The target is trafficking protein particle complex subunit 2-like protein from Ascaridoidea.

Target sequence: MAICIALIGRDSSPLFVSVYERELHREFDIHMFLYCSLDIVDEKVDGANRSQELYLGPLIADQKFKSFGYVTNTNVKMVLIAEVGNSTLKDQDVRLIFKRLHNAYYSALSNPFYVPGQVMKSRFLEEVAQEVFVR

Starting binder sequence: DESIEDYIEALEQMAERIKRRLEKEGIPITEEIEEEIEEVLEEVFNKVKENRDNSSEYKRELIRLLWAAMRKLRKLVRRVRRRRQ

Backbone model:
């Protein structure tokens, strides 16, 4: 079960940030962990050993949370956060979630009224988020 | 439940992580860099003080201020990196 899904634009703009409603009592902690996770994404993207694969895998973990990363070729960053003790999200499950998020992102981007860089109001992104919060 | 003191401490920890990151990259932490970081934090502290008394709107404002600070600090890091290239 994931507790947060985030899509972050090229200028660090939060395009879509969704926190599971049952975790809102820890919302600030989750946002700080998201910040830490983005720091690791930057290291992986800017490093000399950069992979060509979009999926970055595990980013960081502490006593409460762990995160996984993904970056598009246009440098849109995606982060999934789960509780550190979660055992139901296998690597393959996370890869599929990011693939769905990527497709939802492209669908939202194809809306002719959407202005790139702005917050994405997408029912598809919301649906993906709700599915991963409840599973 | 989080308190204002925890929020302030987290902001200070964010500043320390940025400084450690820059040092890891071989970029010295000058007084100019320290002052720019402190200006961002002071701005947030002042706005947090002004908005203390509205519980649900207050938390949304704290999150918005956190992201504003994060964006400013990440822009600072990018500018500092460009000067070194």
């Amino acid at each position: 079960m994931a507790i947060c899904i985030a899509l972050i634009g090229r200028d660090s703009s939060p395009l879509f940030v969704s926190v599971y409603e049952r975790e809102l009592h820890r919302e600030f902690d989750i946002h700080m962990f998201l910040y830490c996770s983005l720091d690791i994404v930057d290291e992986k993207v800017d490093g000399a050993n950069r992979s060509q694969e979009l999926y970055l895998g595990p980013l960081i973990a502490d006593q409460k949370f762990k995160s996984f990363g993904y970056v598009t070729n246009t440098n849109v960053k995606m982060v999934l956060i789960a509780e550190v003790g979660n055992s139901t999200l296998k690597d393959q499950d996370v890869r599929l979630i990011f693939k769905r998020l990527h497709n939802a992102y492209y669908s939202a981007l194809s809306n002719p009224f959407y202005v790139p860089g702005q917050v994405m109001k997408s029912r598809f992104l919301e649906e993906v988020a709700q599915e991963v919060f409840v599973r | 439940d989080e308190s204002i003191e925890d929020y302030i401490e987290a902001l200070e920890q964010m500043a320390e992580r940025i400084k450690r990151r820059l040092e890891k990259e071989g970029i010295p932490i000058t007084e100019e860099i320290e002052e720019e970081i402190e200006e961002v934090l002071e701005e947030v502290f002042n706005k947090v003080k002004e908005n203390r008394d509205n519980s649900s709107e207050y938390k949304r404002e704290l999150i918005r201020l956190l992201w504003a600070a994060m964006r400013k600090l990440r822009k600072l890091v990018r500018r500092v990196r460009r000067r070194r290239q």

The structures and binding outcomes described here are all computed predictions, with no experimental measurement behind them.

## Round 1: positions 21 and 78

The starting design, which serves as the first template, receives tyrosine in place of Arg21 and alanine in place of Arg78. Arg21, in the binder's first helix, forms a salt bridge with target Asp39, while Arg78, in the third helix, only grazes target Ser12.

The model predicts severely impaired binding for the pair. The variant cannot be placed on the target with confidence, and the template is kept. Loss of the salt bridge is a plausible cause, although the effects of the two changes cannot be separated.

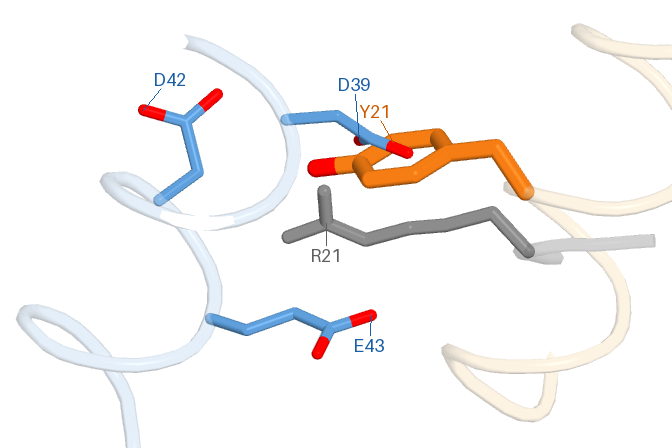
Tyrosine (orange) in place of Arg21 (gray), with the variant laid onto the template's pose and target Asp39, Asp42 and Glu43 in blue. Dashes in these pictures mark polar contacts in a single prediction; some don't hold up in repeat predictions, and the text doesn't count them.

## Round 2: position 17

This round puts histidine in place of Arg17, a first-helix residue that lies against target Cys36 and pairs with the charge of target Asp39.

If this change were made, binding would probably be much the same, so the template stands. His17 meets target Met32, Tyr35 and Cys36 and hydrogen-bonds to Asp39, which also gains a salt bridge from binder Arg74. These contacts may compensate for the lost ion pair.

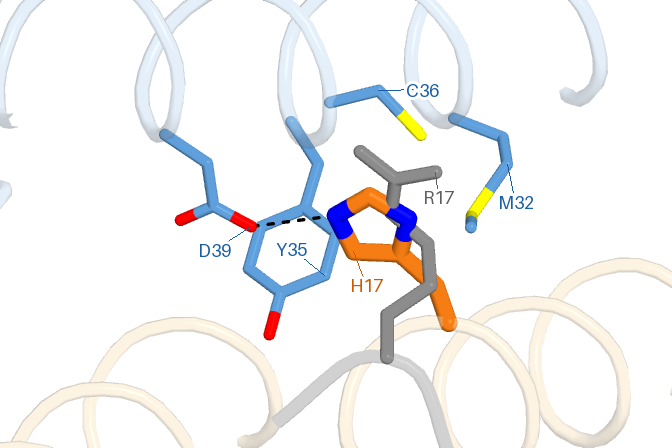
Histidine in place of Arg17, beside target Met32, Tyr35, Cys36 and Asp39.

## Round 3: position 71

In the third helix, histidine is tried in place of Arg71. The arginine holds target Asp11 through both a salt bridge and a backbone hydrogen bond, and rests against target Ser12.

The computed verdict is reduced binding, and the change is dropped. His71 preserves the backbone hydrogen bond but loses the other contacts, which suggests that a shorter, largely neutral side chain serves this acidic loop less well.

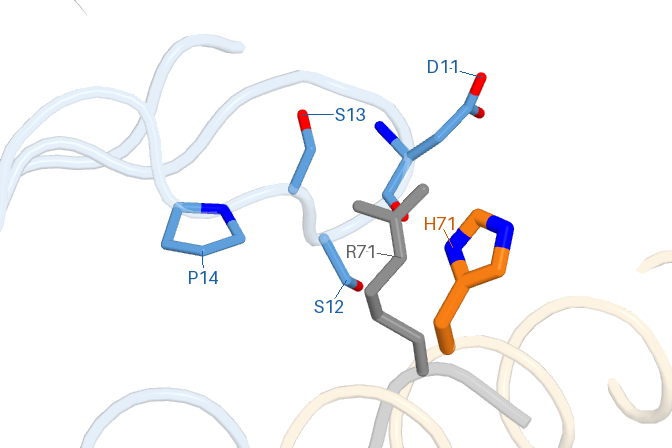
Histidine in place of Arg71, with target Asp11, Ser12, Ser13 and Pro14.

## Round 4: position 2

Aspartate stands in place of Glu2, which belongs to the binder's amino-terminal loop and touches target Phe28.

The model returns essentially unaltered binding, and the template keeps its glutamate. Asp2, one methylene group shorter, makes no lasting contact with the target, so the contact with Phe28 from this position seems to contribute little.

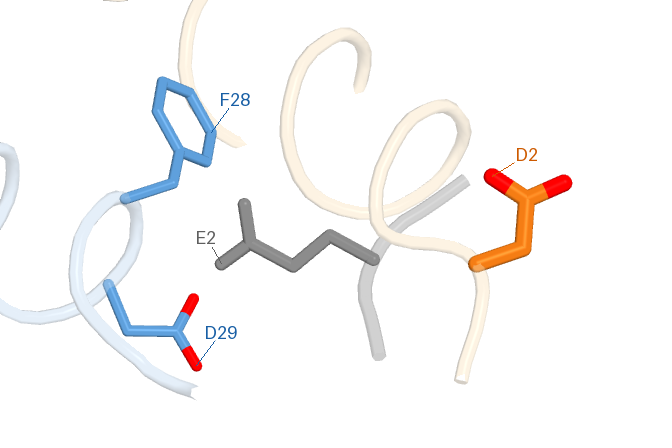
Aspartate in place of Glu2, shown with target Phe28 and Asp29.

## Round 5: position 1

The next change is asparagine in place of Asp1, the binder's first residue, which only brushes target His25.

With this change, binding would probably be unaffected, and it is not adopted. Asn1 has no stable partner on the target. A charge at so peripheral a position presumably matters little.

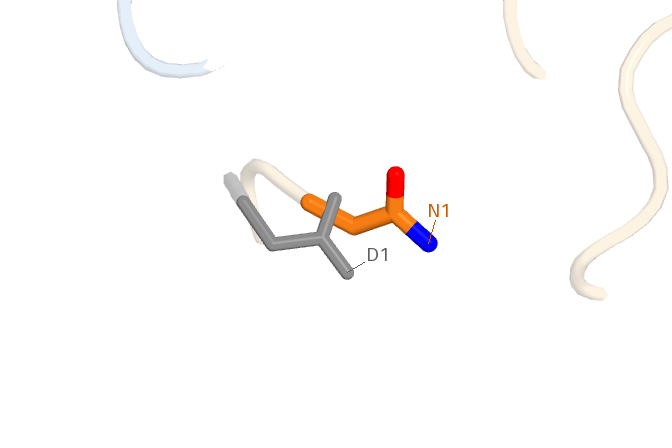
Asparagine in place of Asp1, with the template laid onto the variant's pose and no target residue near enough to draw.

## Round 6: position 71

Glutamate in place of Arg71 reverses the charge of the binder residue that engages the side chain and backbone of target Asp11 and touches Ser12.

The predicted verdict is weaker binding, so arginine stays. No reliable pose emerges from which to read new contacts. A carboxylate would be expected to repel target Asp11, and the histidine and glutamate results together point to a preference for positive charge here.

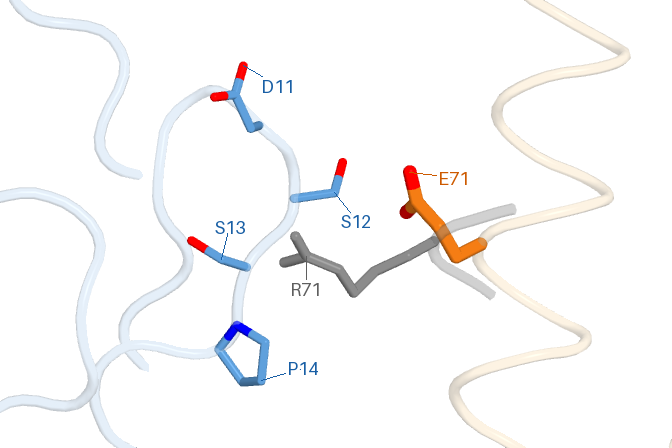
Glutamate in place of Arg71, with the target segment from Asp11 to Pro14.

## Round 7: position 63

Threonine is introduced in place of Ile63, a third-helix residue nestled against target Glu27, Phe28 and His31.

Modelled binding is about the same, and isoleucine is retained. Thr63 exchanges those packing contacts for a hydrogen bond to target Glu27, while binder Arg21 gains a salt bridge to target Glu43. The polar gains may balance the loss of nonpolar surface.

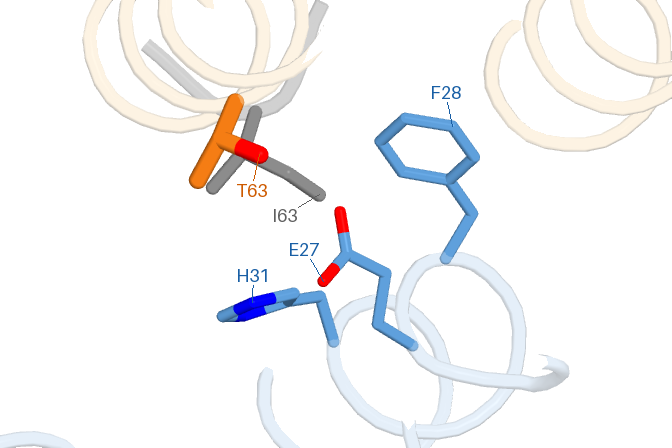
Threonine in place of Ile63, beside target Glu27, Phe28 and His31.

## Round 8: positions 21 and 71

Leucine in place of Arg21 is combined with histidine in place of Arg71. In the template, these arginines form salt bridges with target Asp39 and Asp11, respectively.

Were both changes made, binding would probably be severely compromised, and neither is kept. The model finds no dependable arrangement of the complex. Because His71 alone costs less on the same template, Leu21 appears to add a penalty of its own, plausibly because it cannot pair with target Asp39.

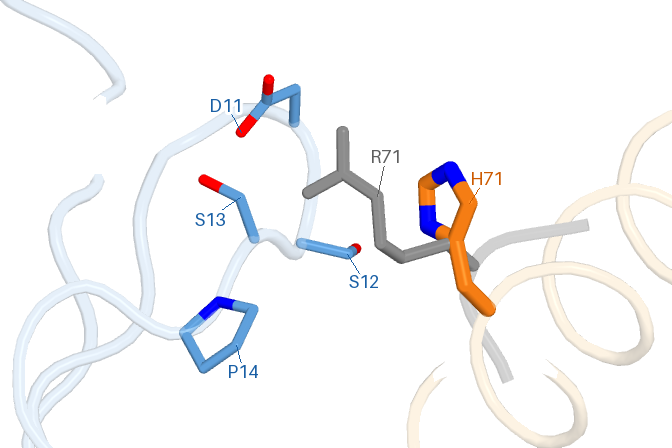
Histidine in place of Arg71 in the double variant, with target Asp11, Ser12, Ser13 and Pro14.

## Round 9: positions 14 and 75

The binder receives leucine in place of Met14 and arginine in place of Lys75. Met14, in the first helix, lies against target Met32 and Tyr35, whereas Lys75, in the third, has no persistent contact with the target.

The computed verdict is improved binding, and this variant becomes the template. Leu14 keeps the methionine's partners, Arg75 forms a salt bridge with target Asp11, and binder Arg21 gains one with target Glu43. The reach of arginine toward the acidic loop is an attractive explanation, but the less flexible leucine may also help, and neither change is tested alone.

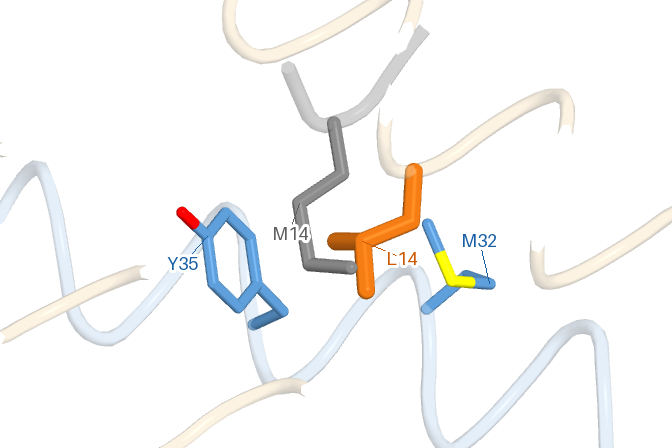
Leucine in place of Met14, beside target Met32 and Tyr35.

## Round 10: position 17

Phenylalanine is tried in place of Arg17, which in the current template touches only target Cys36.

The model predicts greatly improved binding, and the change is carried forward. Phe17 lies across target Tyr35, Cys36 and Asp39. Elsewhere, binder Leu73 comes against target Tyr35, and binder Glu2 against target Glu27. A large nonpolar ring probably covers this part of the target helix better than arginine does. The smaller, more polar histidine brings no such gain in round 2, although on an earlier template.

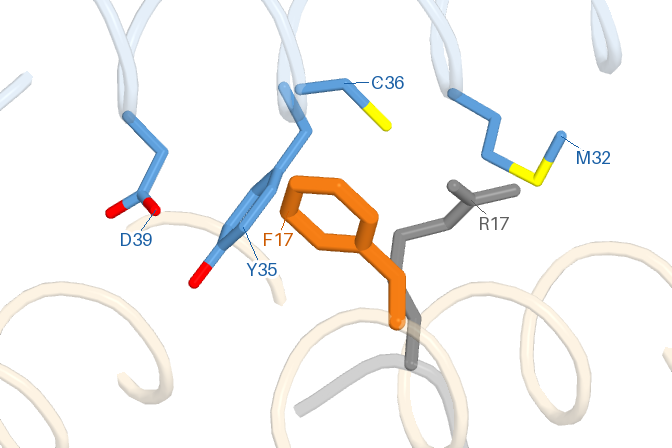
Phenylalanine in place of Arg17, with target Met32, Tyr35, Cys36 and Asp39.

## Round 11: positions 59 and 81

The third helix takes glutamine in place of Lys59 and serine in place of Arg81. In the template, Lys59 forms a salt bridge with target Glu27 and a hydrogen bond to the backbone of target Leu24, and Arg81 pairs with target Asp39.

If these changes were made, binding would probably be much weaker, so both are discarded. Gln59 only skims target Phe28, and Ser81 has no lasting contact. Binder Glu2 also loses contacts along target His25 to Glu27, though binder Trp67 gains one with target Leu38. Removing positive charges that face an acidic surface is the likely cause, but the share of each is unknown.

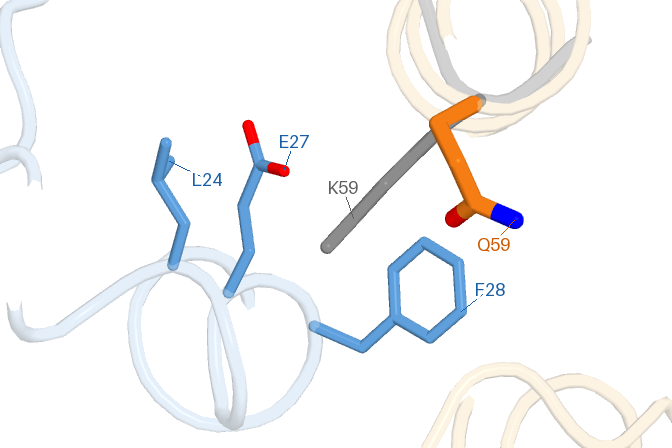
Glutamine in place of Lys59, with target Leu24, Glu27 and Phe28.

## Round 12: position 10

Arginine is put in place of Ala10, a first-helix residue now in only light contact with target Phe28 and Met32.

The predicted verdict is essentially unchanged binding, and the template stands. Arg10 forms a salt bridge with target Asp29, but binder Glu2 loses its contacts with target His25 and Arg26 and its hydrogen bond to the Glu27 backbone. Gain and loss may cancel, or both may be small.

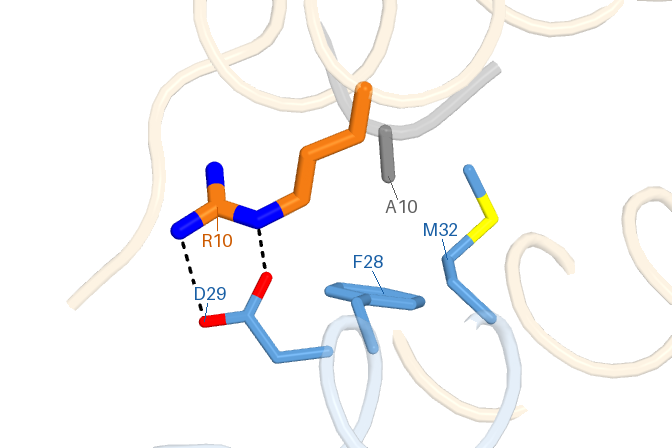
Arginine in place of Ala10, beside target Phe28, Asp29 and Met32.

## Round 13: position 2

This round tests tyrosine in place of Glu2. In the current template, the glutamate runs along target His25 to Phe28 and hydrogen-bonds to the backbone of Glu27 and Phe28, close to the negative charge of Glu27.

The model shows binding largely unaltered, and the change is set aside. Tyr2 touches only target Phe28. Relief of charge repulsion may offset the lost contacts, but together with the aspartate result this suggests that the position bears little load.

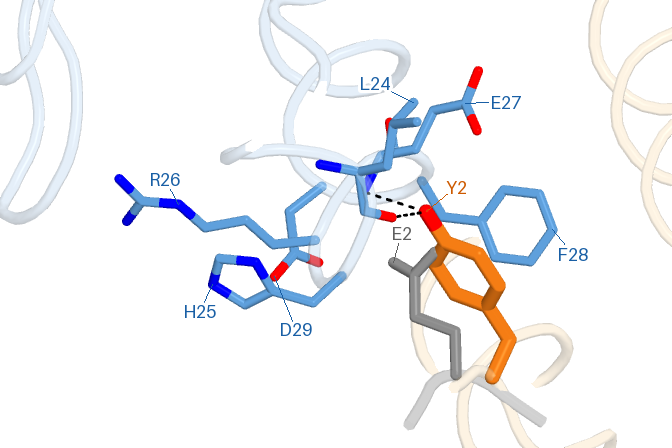
Tyrosine in place of Glu2, with the target segment from Leu24 to Asp29.

## Round 14: position 18

Valine in place of Ile18 trims one carbon from a first-helix side chain that leans on target Tyr35.

With this change, binding would probably be compromised, so isoleucine remains. Val18 still reaches target Tyr35, binder Asp6 gains contact with target Phe28, and binder Glu2 loses contacts along target His25 to Glu27. The smaller side chain may cover the tyrosine less snugly, though the contacts alone do not establish this.

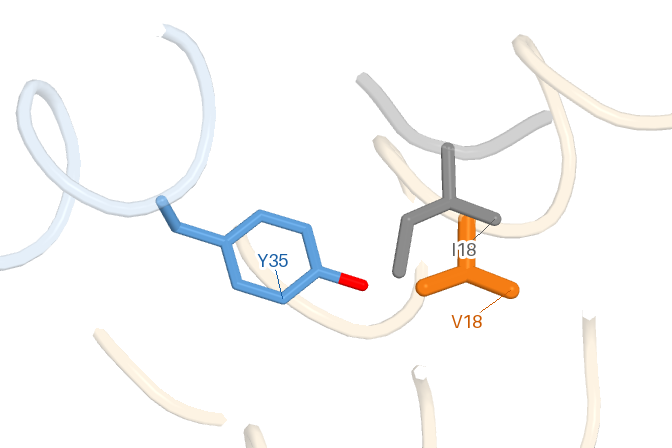
Valine in place of Ile18, next to target Tyr35.

## Round 15: position 14

Lysine is introduced in place of Leu14, another first-helix neighbour of target Tyr35.

The computed verdict is sharply reduced binding, and leucine is kept. Lys14 touches target Met32 and Tyr35 and forms a salt bridge with Asp39. Binder Trp67 and Met70 gain contacts as well, but binder Phe17 parts from target Tyr35, and binder Glu2 from target His25 and Glu27. Burying a charge where methionine and leucine both fit probably costs more than the new salt bridge repays.

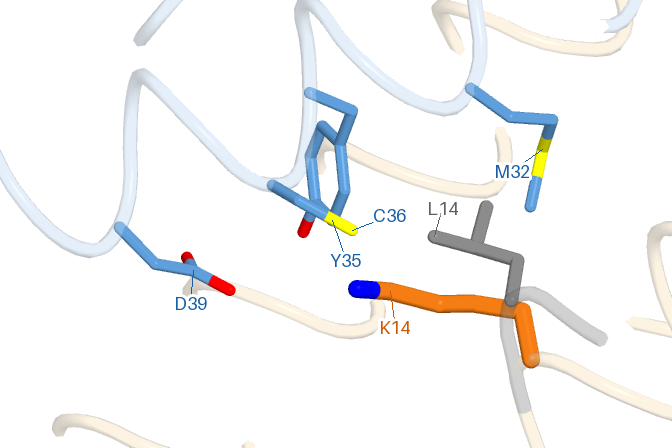
Lysine in place of Leu14, with target Met32, Tyr35, Cys36 and Asp39.

## Round 16: position 10

Glycine in place of Ala10 removes the methyl group of a binder residue that lightly touches target Phe28 and Met32.

The model predicts improved binding, and the variant becomes the template. Gly10 just grazes target Met32, against which binder Leu11 now settles. Binder Phe17 loses contact with target Asp39, and binder Trp67 no longer rests against target Val17 and His31. The helix may seat itself differently, but the contacts do not clearly explain the gain, especially as glycine usually destabilizes helices and the bulky arginine is tolerated here.

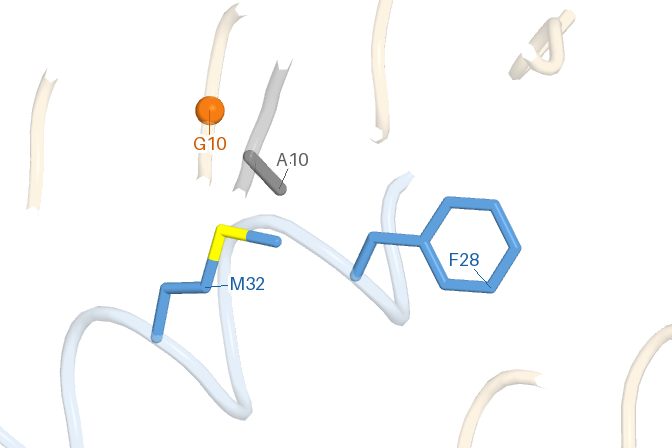
Glycine in place of Ala10, with target Phe28 and Met32.

## Round 17: positions 21 and 75

Methionine in place of Arg21 is paired with glutamine in place of Arg75. Arg21 forms salt bridges with target Asp39 and Glu43, and Arg75 with target Asp11.

If both changes were made, binding would probably be weakened, and the template is retained. Met21 makes only glancing contact with target Asp39 and Ile40, and Gln75 has no stable partner. Binder Phe17 regains target Asp39, binder Met70 meets target Met32, and binder Glu25 is no longer near the like charge of target Asp39. These adjustments apparently fail to replace the salt bridges, although the loss cannot be assigned to either change alone.

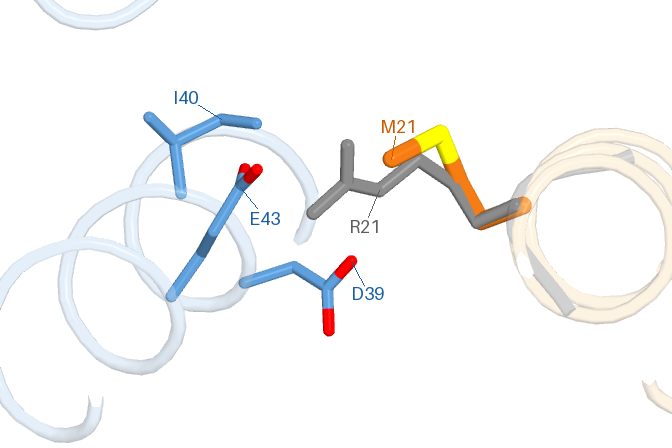
Methionine in place of Arg21, with target Asp39, Ile40 and Glu43.

## What the predictions favor

The best design overall is that of round 16, which carries Gly10, Leu14, Phe17 and Arg75 and is predicted to bind far better than the starting design.

Final binder sequence: DESIEDYIEGLEQLAEFIKRRLEKEGIPITEEIEEEIEEVLEEVFNKVKENRDNSSEYKRELIRLLWAAMRKLRRLVRRVRRRRQ

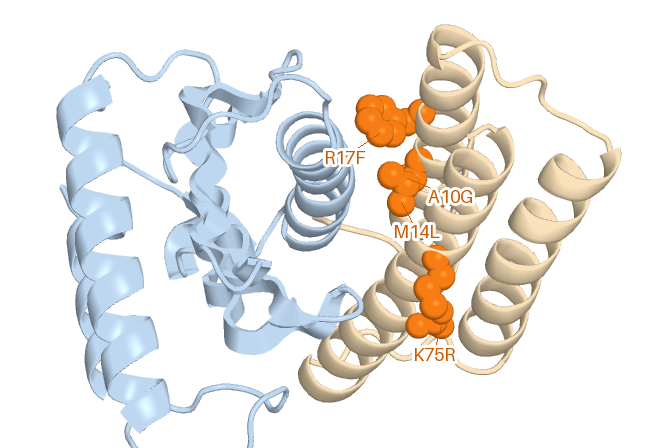
The final complex, with the target in pale blue, the binder in pale orange and the side chains that differ from the start as orange spheres.

The predictions favor a nonpolar cluster around target Tyr35, supplied by binder Leu14, Phe17, Ile18, Met70 and Leu73. Phenylalanine at position 17 gives the largest gain of any single change, position 14 suits an uncharged, hydrophobic side chain, and position 18 prefers isoleucine to valine. Binder Tyr7, Leu11, Leu62 and Leu66 extend the packing over target Phe28, His31 and Met32, and binder Trp67 covers target Ile8 and Pro14, although none of these is varied. Glycine is favored at position 10 for reasons that remain uncertain.

Around this cluster, the predictions favor long, positively charged side chains facing the target's acidic residues: binder Arg71 and Arg75 toward target Asp11, Arg21 toward Asp39 and Glu43, Arg74 toward Asp42, and Arg81 toward Asp39. The evidence is most direct for Arg71, whereas Arg74 is untested and the others, like Lys59, are changed only in pairs. Binder positions 1, 2 and 63 tolerate the replacements tried. On these predictions, a design should avoid neutralizing or reversing those positive charges, shortening the side chain at position 18, or placing a charge at position 14, even when it offers a new salt bridge.